Client: How does a binder cover helices whose exposed leucines and valines lie among lysines and acidic side chains? That is the problem posed by this target, a cytosolic protein from Bacillota.

The target sequence is: MGQESGVHEHDYEHKYRKQIVNRLARIEGHIRAVKEMTAEDRDCSEVLLQIAAVQKALDKAAKLLLKDHLENCVVKAVHHGNESKVLEDLTKALDSYIR

The starting minibinder, 77 residues long, is: SPPLTEEEKERKRRRIRRLHRRLRRLEREFKRSKKREAARNAAAGSTEPSEESKRLSREIYGTIQAIKAVVTALLNN

Consultant: A computational model supplies both the structures and the changes in binding, so nothing here is measured. The binder lays two helices across the site. On the first, Leu23 meets target Leu90, while His20 and Arg24 make polar contacts with target Asp95. The second runs along target Val74, Leu70 and Lys63.

Client: The first round mutates the binder with p.Tyr61Trp/p.Leu74Gln. What happens?

Consultant: The modelled interface is essentially unchanged, and the starting design remains the running best. Tryptophan rests on target Val74 just as tyrosine does, and glutamine keeps leucine's contact with target Lys63. Contacts shift elsewhere, with no net benefit.

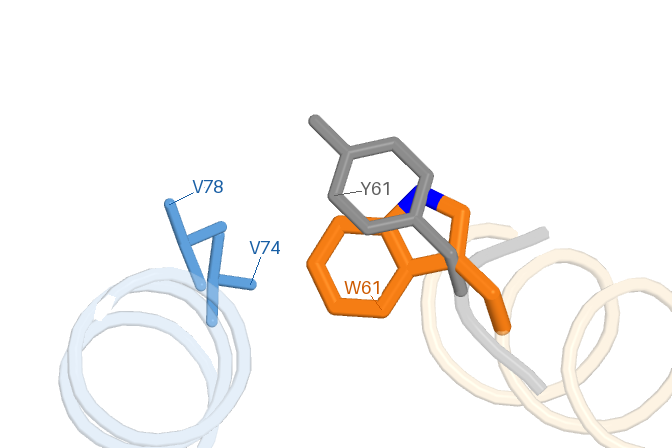
Binder p.Tyr61Trp is shown with the old side chain gray, the new one orange, and target Val74 and Val78 blue. These views use one predicted model apiece and draw its polar contacts as dashes; the discussion ignores those that don't recur across predictions.

Client: What about p.Lys31Arg/p.Ile64Phe?

Consultant: It is inferior by the score and is dropped. Originally, binder Lys31 only grazes target Ser84, while Ile64 sits against target Val74 and Leu90. The variant cannot be placed reliably, so there are no new contacts to explain the result.

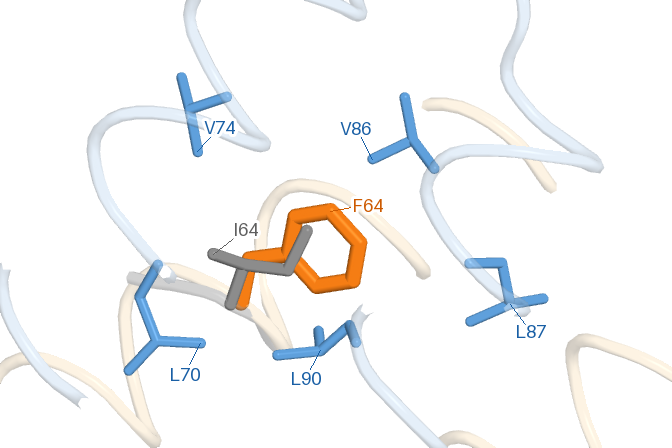
Binder p.Ile64Phe appears with target Leu70, Val74, Leu87 and Leu90.

Client: And p.Ile16Leu/p.Ile67Val?

Consultant: The modelled interface improves, making this the running best. Leu16, on the binder's first helix, keeps the contact with target Ile98. On the second, Val67 retains target Leu70 and adds Leu94. Binder Ser57 also gains a hydrogen bond to target Glu83. The reshaped side chains may let the helices settle better, though neither mutation can be credited alone.

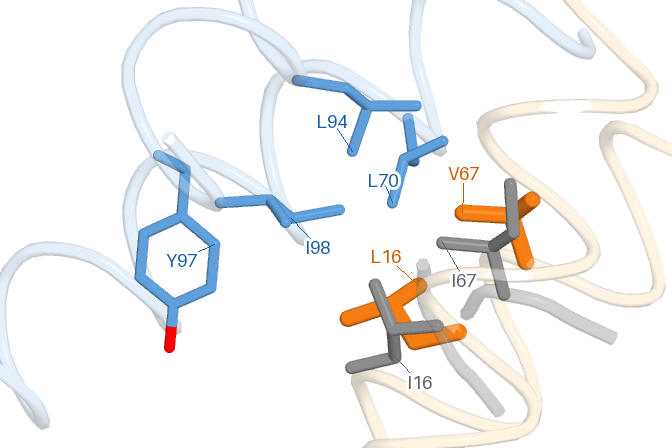
Binder p.Ile16Leu/p.Ile67Val is drawn with target Leu70, Leu94, Tyr97 and Ile98.

Client: From there, what does p.Glu27Thr/p.Ser53Asn/p.Val67Leu do?

Consultant: It comes out about level, so the running best stands. Binder Thr27 touches target Leu87 and Glu88 but lacks glutamate's hydrogen bond to Thr91. Binder Leu67 loses target Leu94, and position 53 has no lasting partner either way. A new salt bridge from binder Lys31 to target Glu88 may help offset the losses.

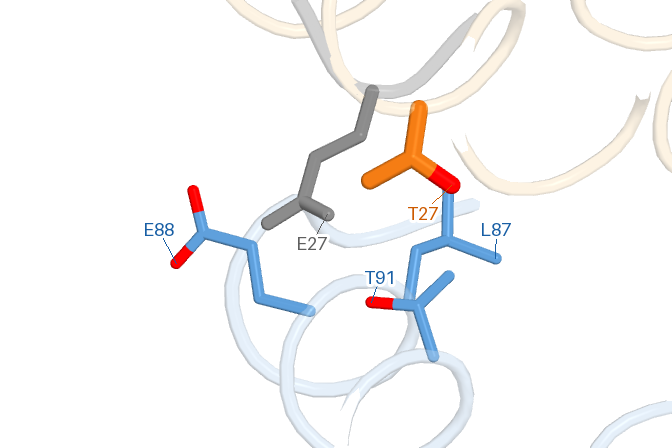
Binder p.Glu27Thr is shown beside target Leu87, Glu88 and Thr91.

Client: How does p.Ile64Tyr/p.Val67Leu/p.Lys68Leu fare?

Consultant: By the score it is superior, and all three mutations carry forward. Where binder Ile64 now reaches only target Leu90, tyrosine spreads across Cys73, Val74, Ala77, Leu87 and Leu90. Binder Leu67 keeps target Leu70 and Leu94, while Leu68 adds target Lys67 to Leu70 and Glu71. The ring plausibly fills a broad hydrophobic patch, and leucine can lie along the carbon stems of charged residues, but their contributions are not separated.

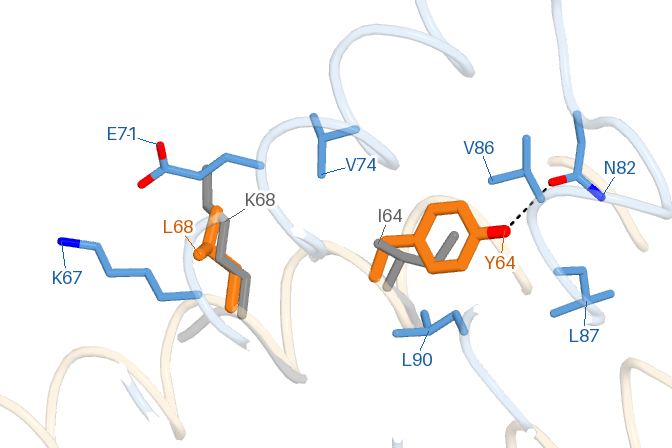
Binder p.Ile64Tyr/p.Lys68Leu appears among target Lys67, Glu71, Val74, Leu87 and Leu90.

Client: What comes of p.Arg24Phe/p.Ile60Val/p.Leu68Glu?

Consultant: The modelled interface deteriorates sharply, and the variant is discarded. With no dependable bound arrangement, the reasons are inferences. Phenylalanine cannot form Arg24's salt bridge to target Asp95, and valine shortens a side chain that meets target Asn82 and Leu87. Glutamate puts negative charge where leucine adjoins target Leu70 and the acidic Glu71.

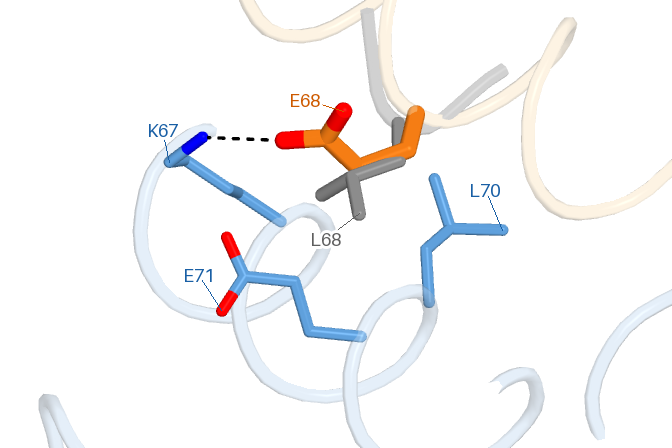
Binder p.Leu68Glu is drawn with target Lys67, Leu70 and Glu71.

Client: The next round has p.Glu27Thr/p.Ser50Thr/p.Gln65Leu. What is the result?

Consultant: The modelled interface improves, and this becomes the running best. Here binder Thr27 keeps the hydrogen bond to target Thr91 while removing a negative charge beside target Glu88. Binder Leu65 settles onto target Val74, which glutamine only brushes, and loop position 50 still has no steady partner. Since threonine at 27 also appears in a level round, any benefit from reduced repulsion may depend on its surroundings, or Leu65 may supply the gain.

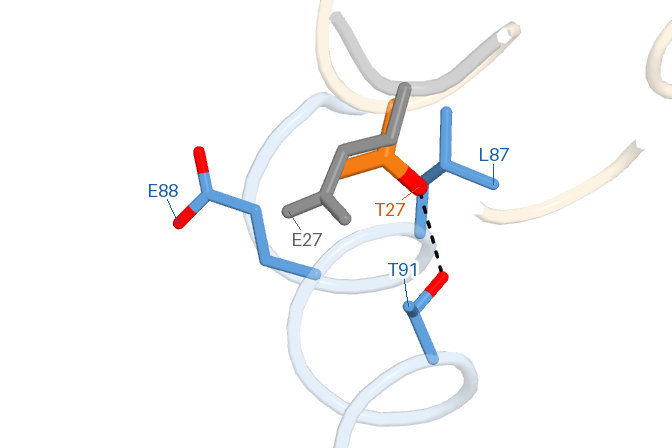
Target Leu87, Glu88 and Thr91 accompany binder p.Glu27Thr.

Client: What if p.Thr27Glu/p.Tyr64Ile restores two original residues?

Consultant: That design is inferior by the score, so threonine and tyrosine stay. Binder Ile64 holds target Cys73, Val74 and Leu90 but gives up Ala77 and Leu87. Binder Glu27 still hydrogen bonds to target Thr91, yet no longer lies against Glu88. Reduced coverage and the returning charge could both contribute.

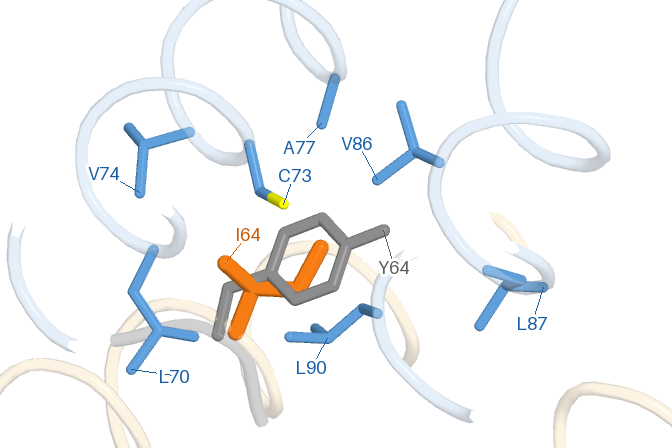
Binder p.Tyr64Ile is shown with target Cys73, Val74, Ala77, Leu87 and Leu90.

Client: And p.Thr27Tyr/p.Ser57Gln?

Consultant: There is a large deterioration in the modelled interface, and neither is kept. Binder Tyr27 still touches target Leu87 and Glu88, but the hydrogen bond to Thr91 disappears. Binder Gln57 loses serine's backbone hydrogen bond with Asn82 in the target's loop. Both replacements can form hydrogen bonds, so their greater length may be the difficulty.

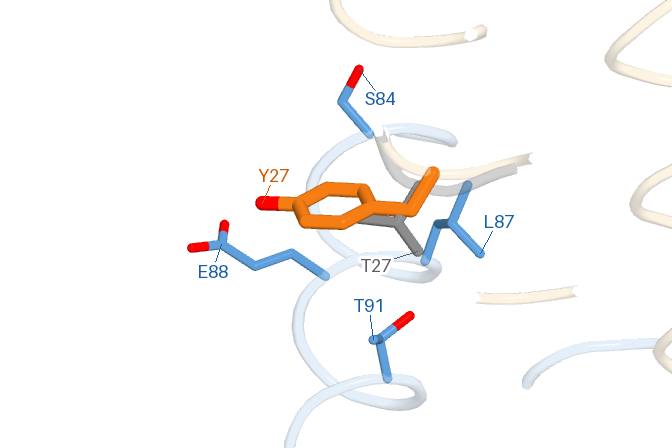
Binder p.Thr27Tyr appears beside target Ser84, Leu87, Glu88 and Thr91.

Client: Where does p.Ile60Met/p.Tyr64Leu/p.Leu65Lys land?

Consultant: It is far inferior by the score, leaving the running best in place. Binder Met60 keeps target Leu87 but loses Asn82. Of tyrosine's broad patch, binder Leu64 retains only target Leu87, and Lys65 scarcely reaches target Val74. Together they appear to thin the second helix's hydrophobic face.

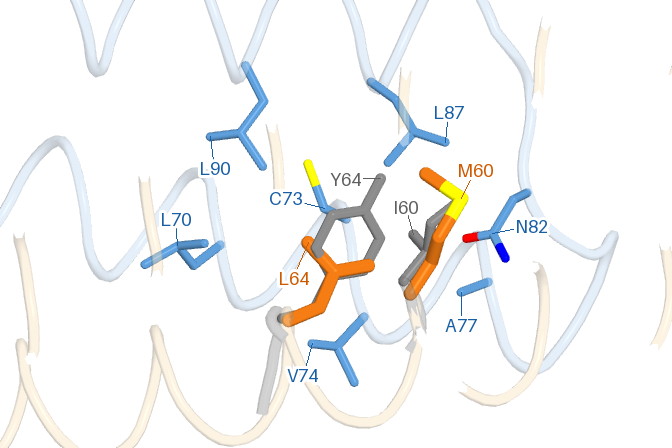
Binder p.Ile60Met/p.Tyr64Leu is drawn with target Cys73, Val74, Ala77, Asn82, Leu87 and Leu90.

Client: How about p.Leu68Tyr/p.Leu74Tyr?

Consultant: The modelled interface deteriorates greatly, so both leucines remain. Binder Tyr68 gains a hydrogen bond to target Glu71 but leaves Leu70, while binder Tyr74 meets target Lys63 as leucine does. An exposed hydrogen bond competes with water and may be poor compensation for lost hydrophobic contact, though position 74 could share the blame.

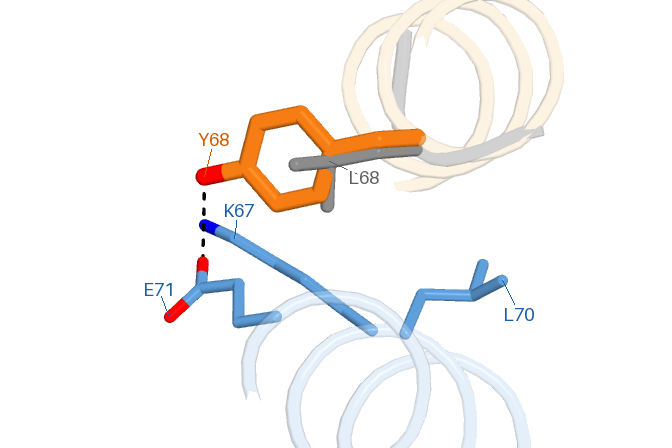
Binder p.Leu68Tyr is shown with target Lys67, Leu70 and Glu71.

Client: What follows from p.Arg24Asn/p.Phe30Val/p.Leu67His?

Consultant: The result is much inferior by the score and is set aside. No trustworthy placement emerges, so only the old contacts offer clues. Asparagine lacks Arg24's charge for target Asp95. Valine is much smaller than binder Phe30, which covers target Asn82, Glu83, Ser84 and Leu87. Histidine would bring polarity against target Leu70 and Leu94.

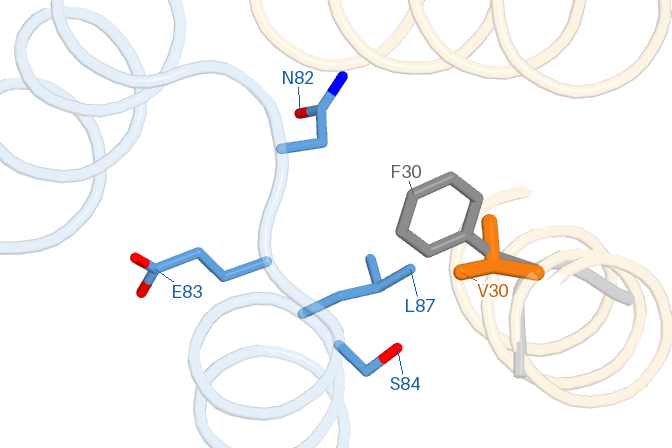
Binder p.Phe30Val, laid onto the earlier design's pose, appears with target Asn82, Glu83, Ser84 and Leu87.

Client: And the round with p.Thr27Met/p.Val71Leu?

Consultant: The modelled interface deteriorates severely, and the running best holds. Methionine lacks the hydroxyl that suits target Thr91. Binder Val71 nestles among target Lys63, Leu66, Lys67 and Leu70, where leucine might be too bulky. Both ideas are tentative because the variant's position on the target is uncertain.

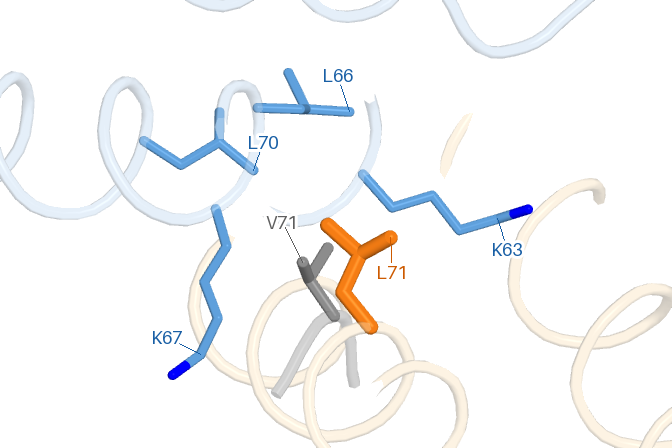
Binder p.Val71Leu is drawn among target Lys63, Leu66, Lys67 and Leu70.

Client: What does p.Arg24Lys/p.Phe30Met/p.Leu74Met give?

Consultant: An inferior design by the score, which is not retained. Binder Lys24 preserves the salt bridge to target Asp95 and adds contact with Thr91, and binder Met74 still meets target Lys63. Binder Met30, however, only skims target Leu87 and abandons Asn82, Glu83 and Ser84. Losing that aromatic cover seems the likeliest cause.

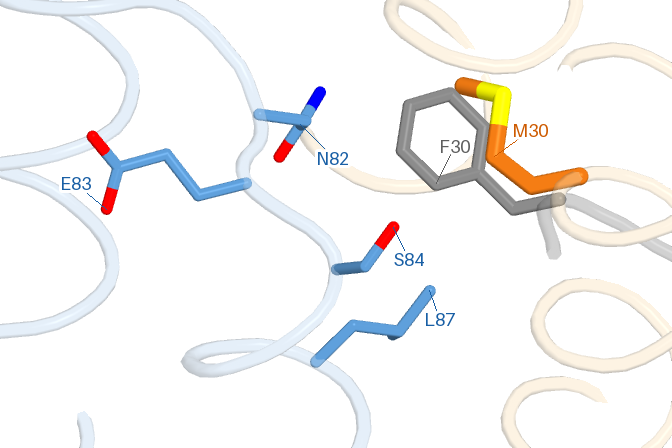
Binder p.Phe30Met is shown beside target Asn82, Glu83, Ser84 and Leu87.

Client: How does p.Leu68Asn/p.Asn77Asp compare?

Consultant: The modelled interface deteriorates, and neither mutation carries forward. Binder Asn68 hydrogen bonds to target Lys67 but surrenders leucine's contacts with Leu70 and Glu71. At the binder's end, Asp77 loses a marginal contact with target Lys60. As with tyrosine at 68, a polar bond apparently fails to replace the cover over target Leu70.

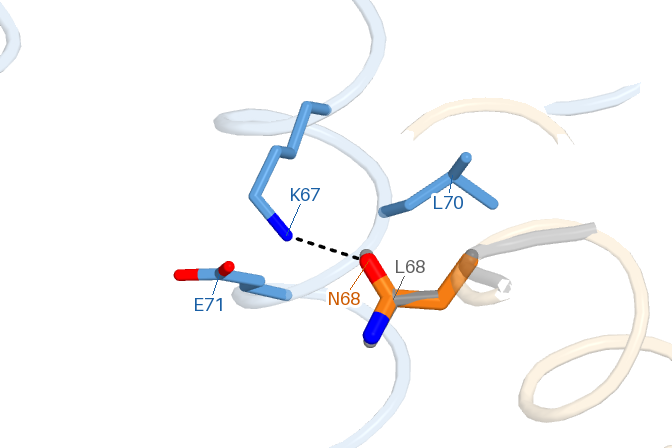
Binder p.Leu68Asn appears with target Lys67, Leu70 and Glu71.

Client: What about p.Thr27Trp/p.Tyr64Met/p.Leu67His?

Consultant: By the score it is inferior by a wide margin, and it is dropped. Binder Trp27 reaches target Ser84 but forfeits the hydrogen bond to Thr91. Binder Met64 touches only target Leu90. Binder His67 keeps target Leu70 and Leu94, though a polar ring probably suits them less than leucine does.

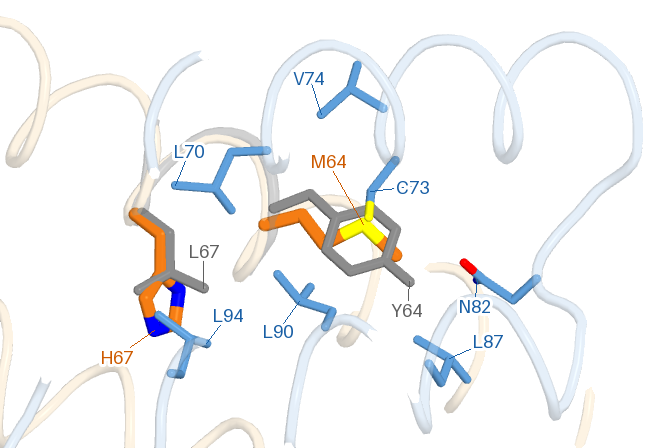
Binder p.Tyr64Met/p.Leu67His is drawn with target Leu70, Val74, Leu87, Leu90 and Leu94.

Client: Which design is best overall?

Consultant: The one carrying p.Ile16Leu/p.Glu27Thr/p.Ser50Thr/p.Ile64Tyr/p.Gln65Leu/p.Ile67Leu/p.Lys68Leu. It is far superior to the start by the score, and its interface is confidently predicted.

Its sequence is: SPPLTEEEKERKRRRLRRLHRRLRRLTREFKRSKKREAARNAAAGSTEPTEESKRLSREIYGTYLALLAVVTALLNN

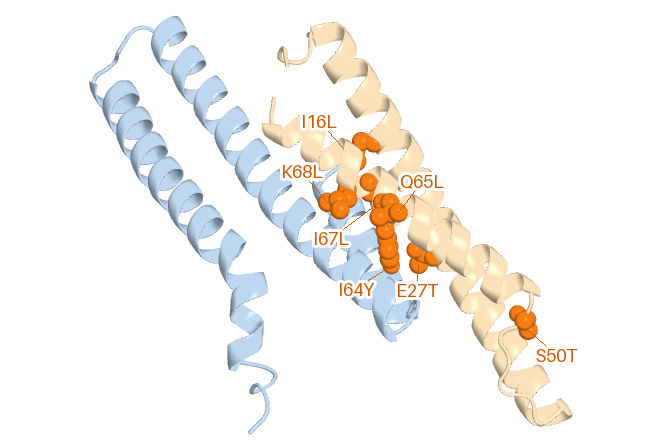
The whole complex shows the target pale blue, the binder pale orange, and side chains that differ from the start as orange spheres.

Client: So what does this target want from a binder?

Consultant: The predictions favor a continuous hydrophobic face on the second helix. Binder Tyr64 spans the target patch from Cys73 to Leu90, Leu65 meets target Val74, and Leu67, Leu68 and the compact Val71 gather around target Leu70.

On the first helix, they favor a small, neutral hydrogen bonding residue at 27 for target Thr91 and phenylalanine at 30 over the target loop around Asn82. A positive residue at 24 pairs with target Asp95.

They disfavor bulky residues at 27, aliphatic replacements for Tyr64 or Phe30, histidine at 67, and polar replacements for Leu68, even those that add a hydrogen bond. Because every round combines mutations, each of these preferences remains an inference.